# Mutations in a minibinder against a DUF86 domain-containing protein

The target is a DUF86 domain-containing protein from Planctomycetota.

Target sequence: MRRDPDRDDGAYLWDMLRHAEELVRIAGSRTIEDLKSDRIFRLAVERLIEIIGEASRSVGDETRRRHANIQWRAIEAQRHVLAHEYGDIDVHKIWRVVTTHVPELIEQLRPIVPDPPPDPLPEE

Starting binder sequence: GEPRLSLEEIIAQIEYAGKQNPALARAHLEFLRAVKRGEDPEKVKRAILRRLEKENPWAFDLFWPYAYDLVAYAGGITDEHIERVERIARR

The predicted pose of the binder on its target:
């Protein structure tokens, strides 16, 4: 009864935005050298890129078509940047995702993402 | 298997991204025209990617996923698709 396809996609959009904002936050004033040398930072970046991509795959066709300004195919594909085909090139691709593509995505998502869902109320 | 996005969705996203970056629109236009002329889509894709990787890494990142799908749709590319992307590339 309360299921609304736009509201279900809203949760995925909210997940995309939340994790994109987290990625920008953890990057902070870091540099590409931190991505190369700080394994914990790099693993967090890689995981957040994966989470964003997986959430984007769950967004329905109608929502995607309504918001063609969002590069749905490219977002889904970014998790493949994590492959080791290019060594140091993969690090530069990851850094472009963090510093350019994710901030652009945030700007595109903010106007269309509903308020985050409320937490479940505690029982007793 | 079949790309998740339809050809129409692919073209729409290309148009939108091209409005933001004319170099990307021109790269897609180059691909679409070459394929329409009968050039091998995979060879055209690789040539454009090699150029973009050196000259415009931002465009590279947004070109390859759509170009990959466009290879699968090559026989369905129409003059209208090309005209839509041309209008964006001329801006």
């Amino acid at each position: 009864m309360r299921r609304d396809p736009d509201r279900d996609d809203g949760a995925y959009l909210w997940d995309m935005l939340r994790h994109a904002e987290e990625l920008v936050r953890i990057a902070g004033s870091r540099t590409i050298e931190d991505l190369k040398s700080d394994r914990i930072f790099r693993l967090a970046v890689e995981r957040l890129i994966e989470i964003i991509g997986e959430a984007s795959r769950s967004v329905g066709d109608e929502t995607r078509r309504r918001h063609a300004n969002i590069q749905w195919r490219a977002i889904e594909a970014q998790r493949h940047v994590l492959a080791h085909e290019y060594g140091d090139i993969d690090v530069h691709k990851i850094w472009r995702v963090v510093t350019t593509h994710v901030p652009e995505l945030i700007e595109q998502l903010r106007p269309i993402v509903p308020d985050p869902p409320p937490d479940p109320l505690p029982e007793e | 298997g079949e790309p998740r996005l339809s050809l129409e969705e692919i073209i729409a996203q290309i148009e939108y991204a091209g409005k933001q970056n004319p170099a990307l629109a021109r790269a897609h236009l180059e691909f679409l025209r070459a394929v329409k002329r009968g050039e091998d889509p995979e060879k055209v894709k690789r040539a454009i990617l090699r150029r973009l990787e050196k000259e415009n890494p931002w465009a590279f990142d947004l070109f390859w996923p759509y170009a990959y799908d466009l290879v699968a749709y090559a026989g369905g590319i129409t003059d209208e698709h090309i005209e839509r992307v041309e209008r964006i590339a001329r801006r």

All structures and effects on binding here are computed predictions, plausible perhaps, but not measured.

1. What happens when the binder has glutamate in place of loop residue Arg4 and, in helix 4, arginine in place of Trp58 and phenylalanine in place of Leu62? Predicted binding is weaker, so the starting design remains the reference, the best so far. Position 4 trades a salt bridge with target Glu76 for one with target Arg64, leaving two acids close together. Arg58 pairs with target Glu104 but loses the tryptophan's packing, while Phe62 adds contact with target Ala74 and His101. Binder Glu53 also nears target Asp90. Repulsion and lost packing may outweigh the gains.

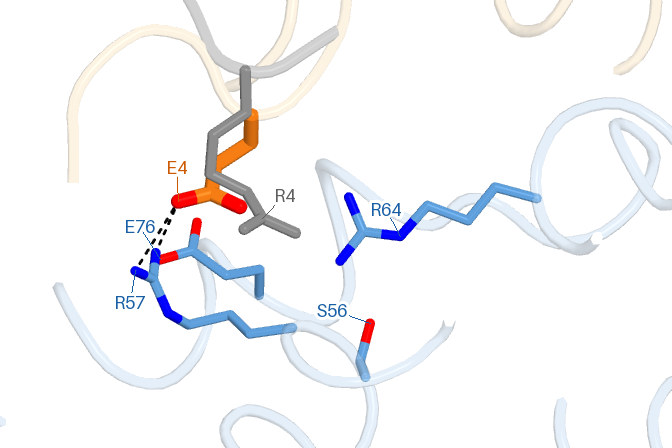
Glutamate (orange) in place of binder Arg4 (gray), with target Ser56, Arg57, Arg64 and Glu76 in blue. Here and below, any dashes link polar atoms that lie close in one sampled model; the text counts only contacts that most of the models share.

2. What does tyrosine in place of binder Arg4 do alone? It is predicted to strengthen binding, and this variant becomes the reference. The arginine pairs with target Glu76 but lies near the target's positive Arg57 and Arg64. Tyrosine rests against all three and target Arg73, and hydrogen-bonds to the backbone of target Ser56. A neutral ring probably suits this patch by providing contact without repulsion.

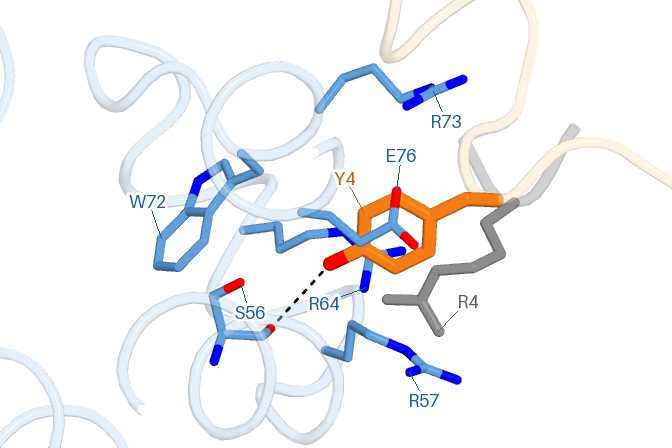
Tyrosine in place of binder Arg4, with target Ser56, Arg57, Arg64, Arg73 and Glu76.

3. How does the binder fare with arginine in place of Asp61 and glutamine in place of Tyr68, both in helix 4? Predicted binding is greatly reduced, and no reliable bound structure emerges. In the reference, Asp61 forms a salt bridge with target Arg96 and a hydrogen bond with target His101, whereas Tyr68 only grazes target Arg73. The charge reversal is the likelier cause, though it is not isolated.

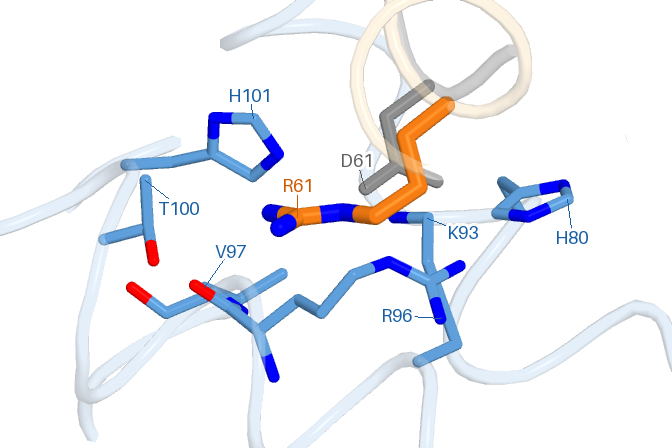
Arginine in place of binder Asp61, overlaid on the reference pose with target Arg96 and His101.

4. What follows from asparagine in place of Tyr66 in binder helix 4? The mutation is predicted to weaken binding. Tyrosine lies against target Gln71, Arg73 and Ala74 and hydrogen-bonds to that arginine's backbone, while asparagine hardly reaches the first two. The shorter side chain apparently gives up more than is recovered by new contacts elsewhere, such as binder Trp64 with target Lys93.

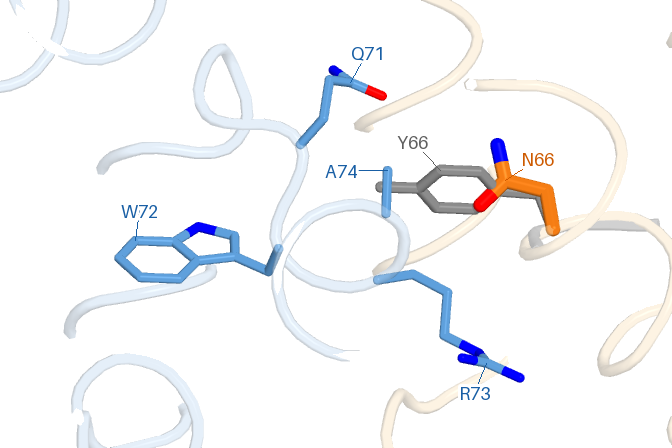
Asparagine in place of binder Tyr66, with target Gln71, Trp72, Arg73 and Ala74.

5. What if the binder carries tryptophan in place of Glu9, in helix 1, and glutamine in place of Asp61? The pair is predicted to destabilize the complex severely, leaving the binder's placement uncertain. Glu9 and Asp61 normally form salt bridges with target Arg64 and Arg96, respectively. Neither replacement is charged, so either loss could contribute.

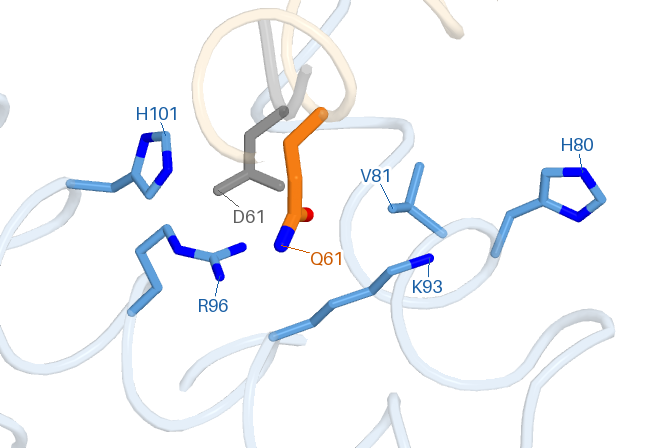
Glutamine in place of binder Asp61, with target Lys93, Arg96 and His101.

6. How does the binder respond to histidine in place of Leu5 (loop), methionine in place of Ala17 (helix 1) and alanine in place of Asp69 (helix 4)? Predicted binding is far weaker, and the new contacts cannot be trusted. In the reference, Leu5 rests on target Arg64 and Arg73, Ala17 brushes target Gln71, and Asp69 forms a salt bridge with target Arg73. Disturbing two partners of that arginine may be part of the cost.

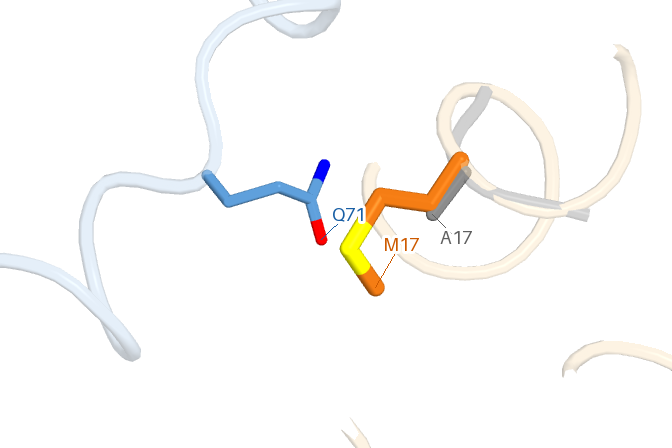
Methionine in place of binder Ala17, overlaid on the reference pose with target Gln71.

7. What comes of arginine in place of binder Tyr4, with arginine in place of Tyr16 and tyrosine in place of Ala17 in helix 1? Predicted binding is sharply reduced, with no dependable docking arrangement. The variant undoes the earlier gain at position 4, removes a ring from target Ala68 and Asn69, and adds bulk near target Gln71. These effects cannot be separated.

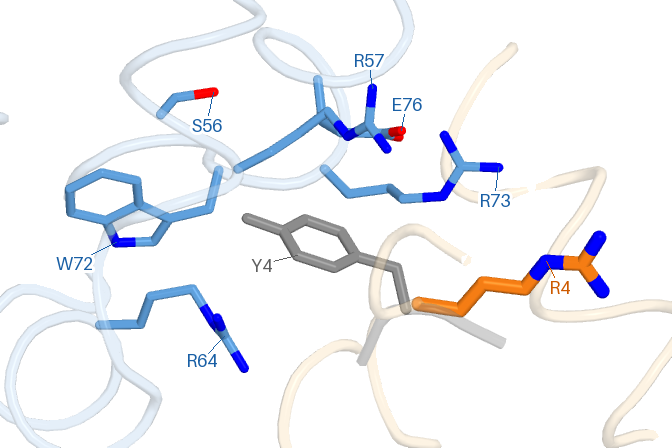
Arginine in place of binder Tyr4, overlaid on the reference pose with target Arg57, Arg64 and Glu76.

8. What is the effect of leucine in place of Tyr16 and tyrosine in place of Asp61 in the binder? They are predicted to weaken binding greatly, and the bound geometry is unresolved. Leucine may cover target Ala68 and Asn69 less well than a ring, and tyrosine cannot reproduce the aspartate's salt bridge to target Arg96.

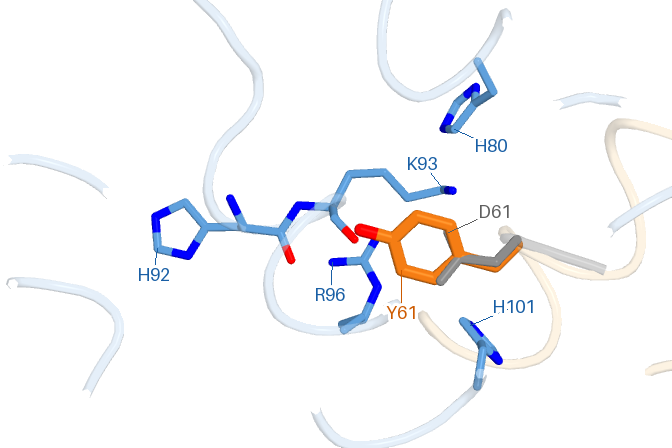
Tyrosine in place of binder Asp61, overlaid on the reference pose with target Arg96 and His101.

9. How do histidine in place of Tyr66 and methionine in place of Tyr68 affect the binder? Predicted binding is reduced. His66 still meets target Arg73 but loses the backbone hydrogen bond and the packing against target Gln71 and Ala74. Met68, like the tyrosine before it, makes little contact, and binder Trp58 loses its hydrogen bond to target Glu104. As with asparagine, position 66 seems to miss tyrosine's reach.

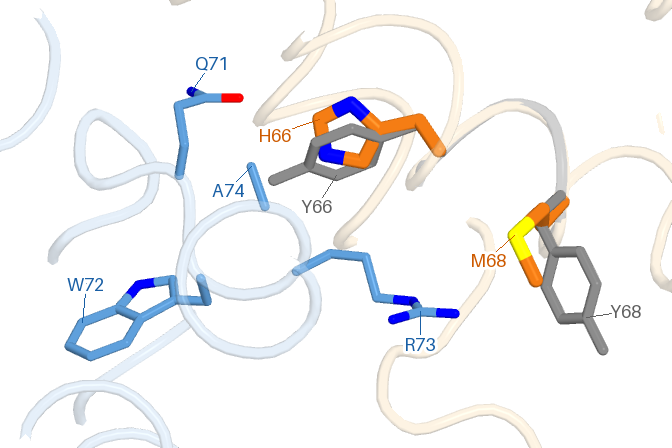
Histidine in place of binder Tyr66 and methionine in place of Tyr68, with target Gln71, Arg73 and Ala74.

10. What if the binder has methionine in place of Tyr4 and leucine in place of Tyr66? This is predicted to destabilize the complex greatly, and the binder cannot be placed with confidence. Both tyrosines combine packing with a hydrogen bond to the target backbone. Neither replacement has a ring or hydroxyl, suggesting that hydrophobicity alone is insufficient at one or both sites.

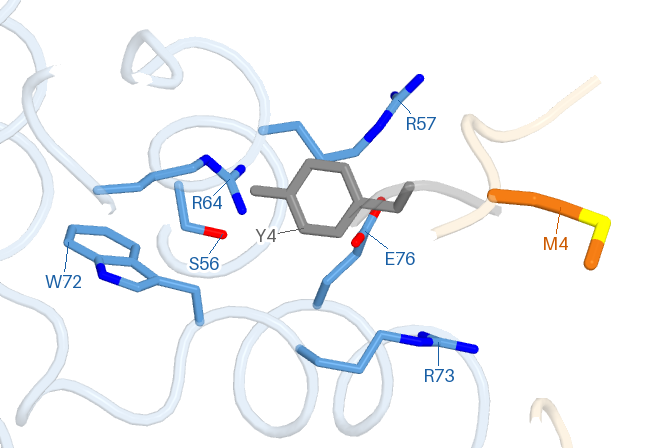
Methionine in place of binder Tyr4, with target Ser56, Arg57, Arg64 and Glu76.

11. How does the binder fare with tryptophan in place of Tyr16 and glutamate in place of Tyr68? Predicted binding is improved, and both mutations join Tyr4 in the reference. Trp16 covers target Ala68 and Asn69, as tyrosine does, while Glu68 turns a glancing contact with target Arg73 into a salt bridge. That charge pair is a plausible explanation, although the larger ring may also contribute.

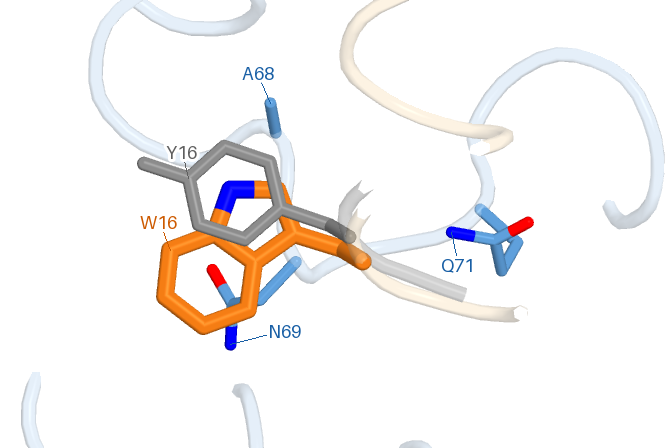
Tryptophan in place of binder Tyr16, with target Ala68, Asn69 and Gln71.

12. What happens with tyrosine in place of Gln20 in binder helix 1, histidine in place of Asp61 and tryptophan in place of Asp69? Predicted binding is much weaker, without a trustworthy structure. Gln20 only skims target Glu104 and Gln108, but the aspartates pair with target Arg96 and Arg73. Losing those salt bridges probably matters more.

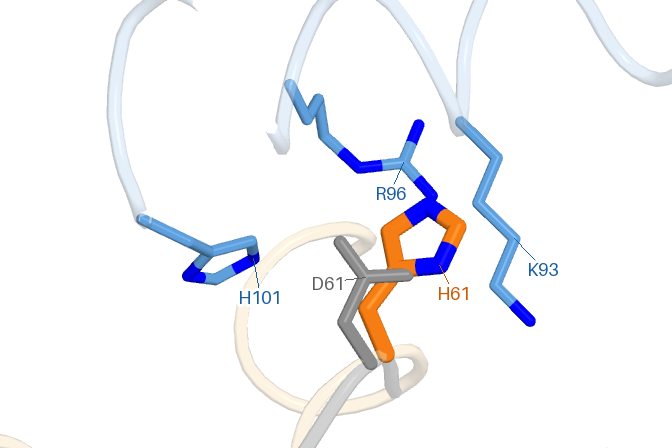
Histidine in place of binder Asp61, overlaid on the reference pose with target Lys93, Arg96 and His101.

13. What do tyrosine in place of Pro57 and aspartate in place of Glu68 do in binder helix 4? They are predicted to weaken binding severely, and their contacts are uncertain. Tyrosine may fit poorly where the compact proline meets target Arg96, and aspartate, though still negative, may be too short to pair well with target Arg73.

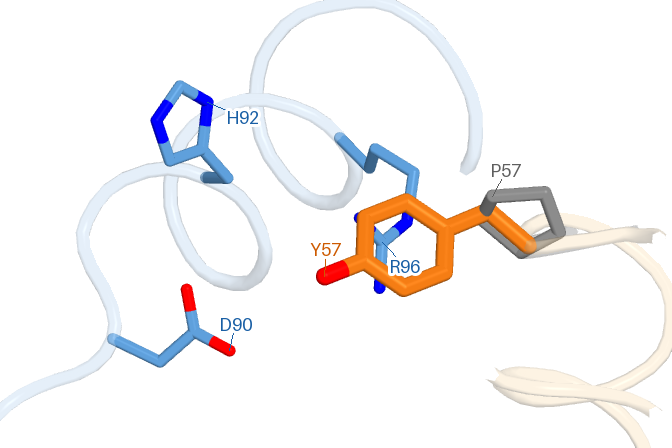
Tyrosine in place of binder Pro57, overlaid on the reference pose with target Asp90, His92 and Arg96.

14. What does lysine in place of binder Ala17 do alone? Predicted binding is greatly reduced, with no convincing bound arrangement. The alanine's faint contact with target Gln71 does not explain so large an effect. A long, charged side chain may be hard to accommodate among this reference's neighboring residues.

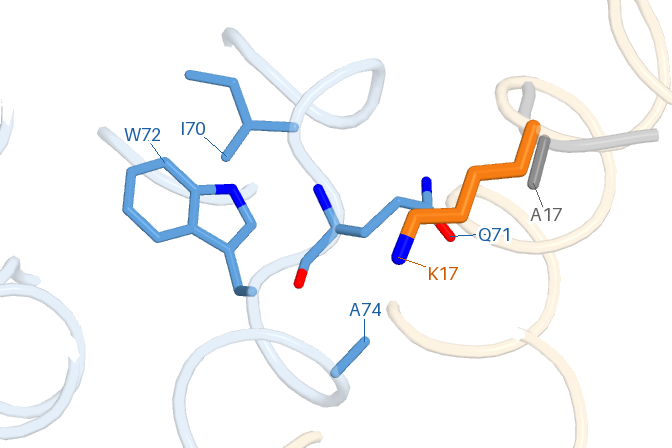
Lysine in place of binder Ala17, overlaid on the reference pose with target Ile70, Gln71 and Trp72.

15. What follows from proline in place of Phe60 in binder helix 4? It is predicted to destabilize the complex severely, leaving no reliable model of the interface. Phe60 scarcely meets target Lys93, so the cause may lie within the binder: proline lacks the backbone hydrogen-bond donor a helix uses and could distort the segment carrying Asp61.

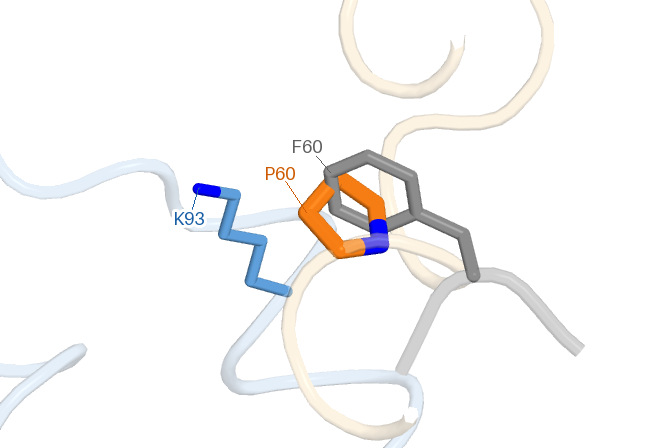
Proline in place of binder Phe60, with target Lys93.

16. How does the binder respond to leucine in place of both Ala17 and Phe60? Predicted binding is far weaker, and the docking is uncertain. The original residues only brush target Gln71 and Lys93, respectively, so interface contacts offer little explanation. Altered packing within the binder is one possibility.

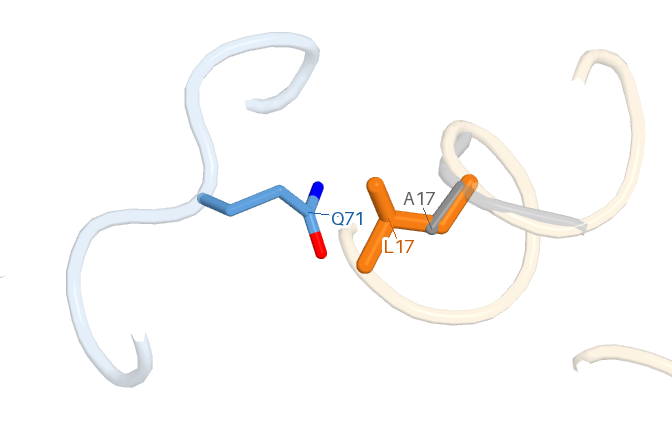
Leucine in place of binder Ala17, overlaid on the reference pose with target Gln71.

17. What is the effect of glutamate in place of Pro65 in binder helix 4? The mutation is predicted to weaken binding greatly, and the binder has no clear position on the target. Proline nestles against target Arg73, Ala74 and Ala77, and its backbone hydrogen-bonds to that arginine. Despite the nearby positive charge, a surface lined by alanines probably suits a compact nonpolar residue better than an acid.

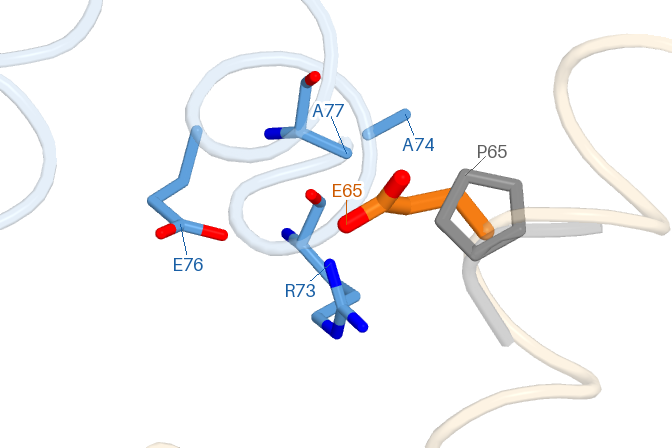
Glutamate in place of binder Pro65, overlaid on the reference pose with target Arg73, Ala74 and Ala77.

18. What if the binder combines lysine in place of Ala17 with tyrosine in place of both Trp58 and Leu62? Predicted binding is stronger, and this variant becomes the reference. Lys17 lies against target Gln71 and forms a salt bridge with target Glu104. Tyr58 keeps the tryptophan's contact with target His101 and hydrogen bond to target Glu104, adding packing against that glutamate and target Thr100. Where leucine meets only target His101, Tyr62 also hydrogen-bonds to it and reaches target Gln71 and Ala74. Since lysine alone is predicted to weaken binding greatly, one or both tyrosines probably create a setting that accommodates it.

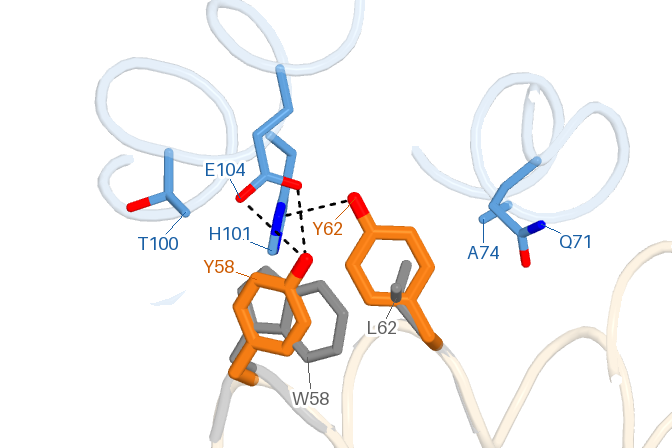
Tyrosine in place of binder Trp58 and Leu62, with target Gln71, Ala74, Thr100, His101 and Glu104.

19. What comes of arginine in place of binder Trp16, glutamate in place of Leu49 (helix 3) and phenylalanine in place of Trp64 (helix 4)? Predicted binding is sharply reduced, with no dependable structure. The tryptophans cover target Ala68 and Asn69, and target Ala77, respectively, and their replacements may do so less well. Leu49 has no consistent target contact, but a charge there could disturb the binder's fold.

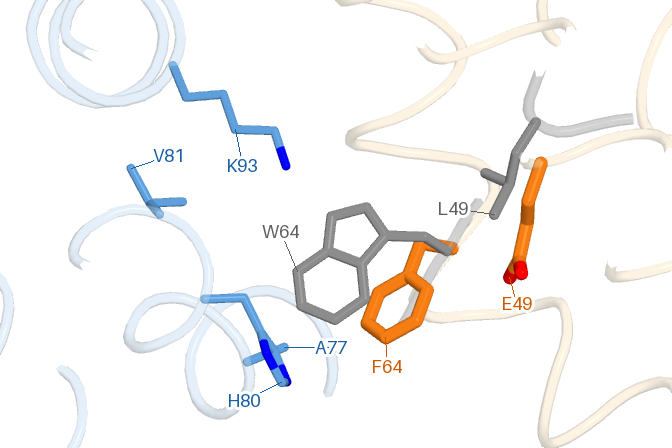
Phenylalanine in place of binder Trp64 and glutamate in place of Leu49, with target Ala77, His80, Val81 and Lys93.

The best design is variant 18, with a confidently modelled interface and far stronger predicted binding than the start. It carries Tyr4, Trp16, Lys17, Tyr58, Tyr62 and Glu68.

Final binder sequence: GEPYLSLEEIIAQIEWKGKQNPALARAHLEFLRAVKRGEDPEKVKRAILRRLEKENPYAFDYFWPYAEDLVAYAGGITDEHIERVERIARR

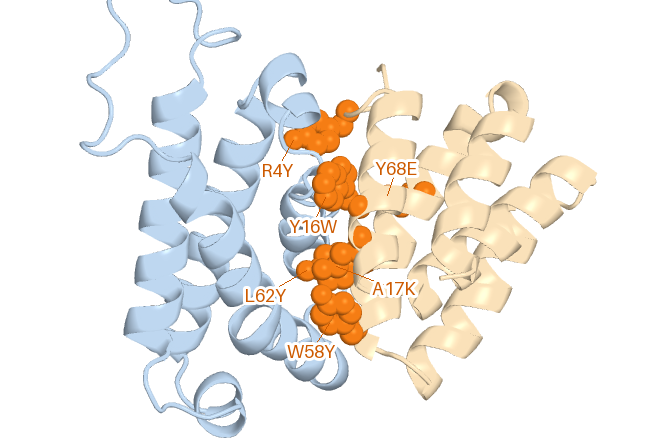
The final complex, with the target pale blue, the binder pale orange and side chains that differ from the start as orange spheres.

Against this target, the predictions favor acids facing several of its arginines: binder Glu9 at target Arg64, Asp61 at target Arg96, and Glu68 and Asp69 at target Arg73. They favor neutral tyrosine at binder position 4, amid mixed charges, and hydrogen-bonding tyrosines at 58, 62 and 66. Large rings suit binder positions 16 and 64, compact prolines suit 57 and 65, and Lys17 is favored only in the company of Tyr58 and Tyr62. Many of these preferences come from combined mutations and remain inferences.

The predictions disfavor a charge at binder position 4, losing the acid at 61 or 69, shrinking Tyr66, an acid at 65, proline at 60, and enlarging position 17 without supporting changes nearby.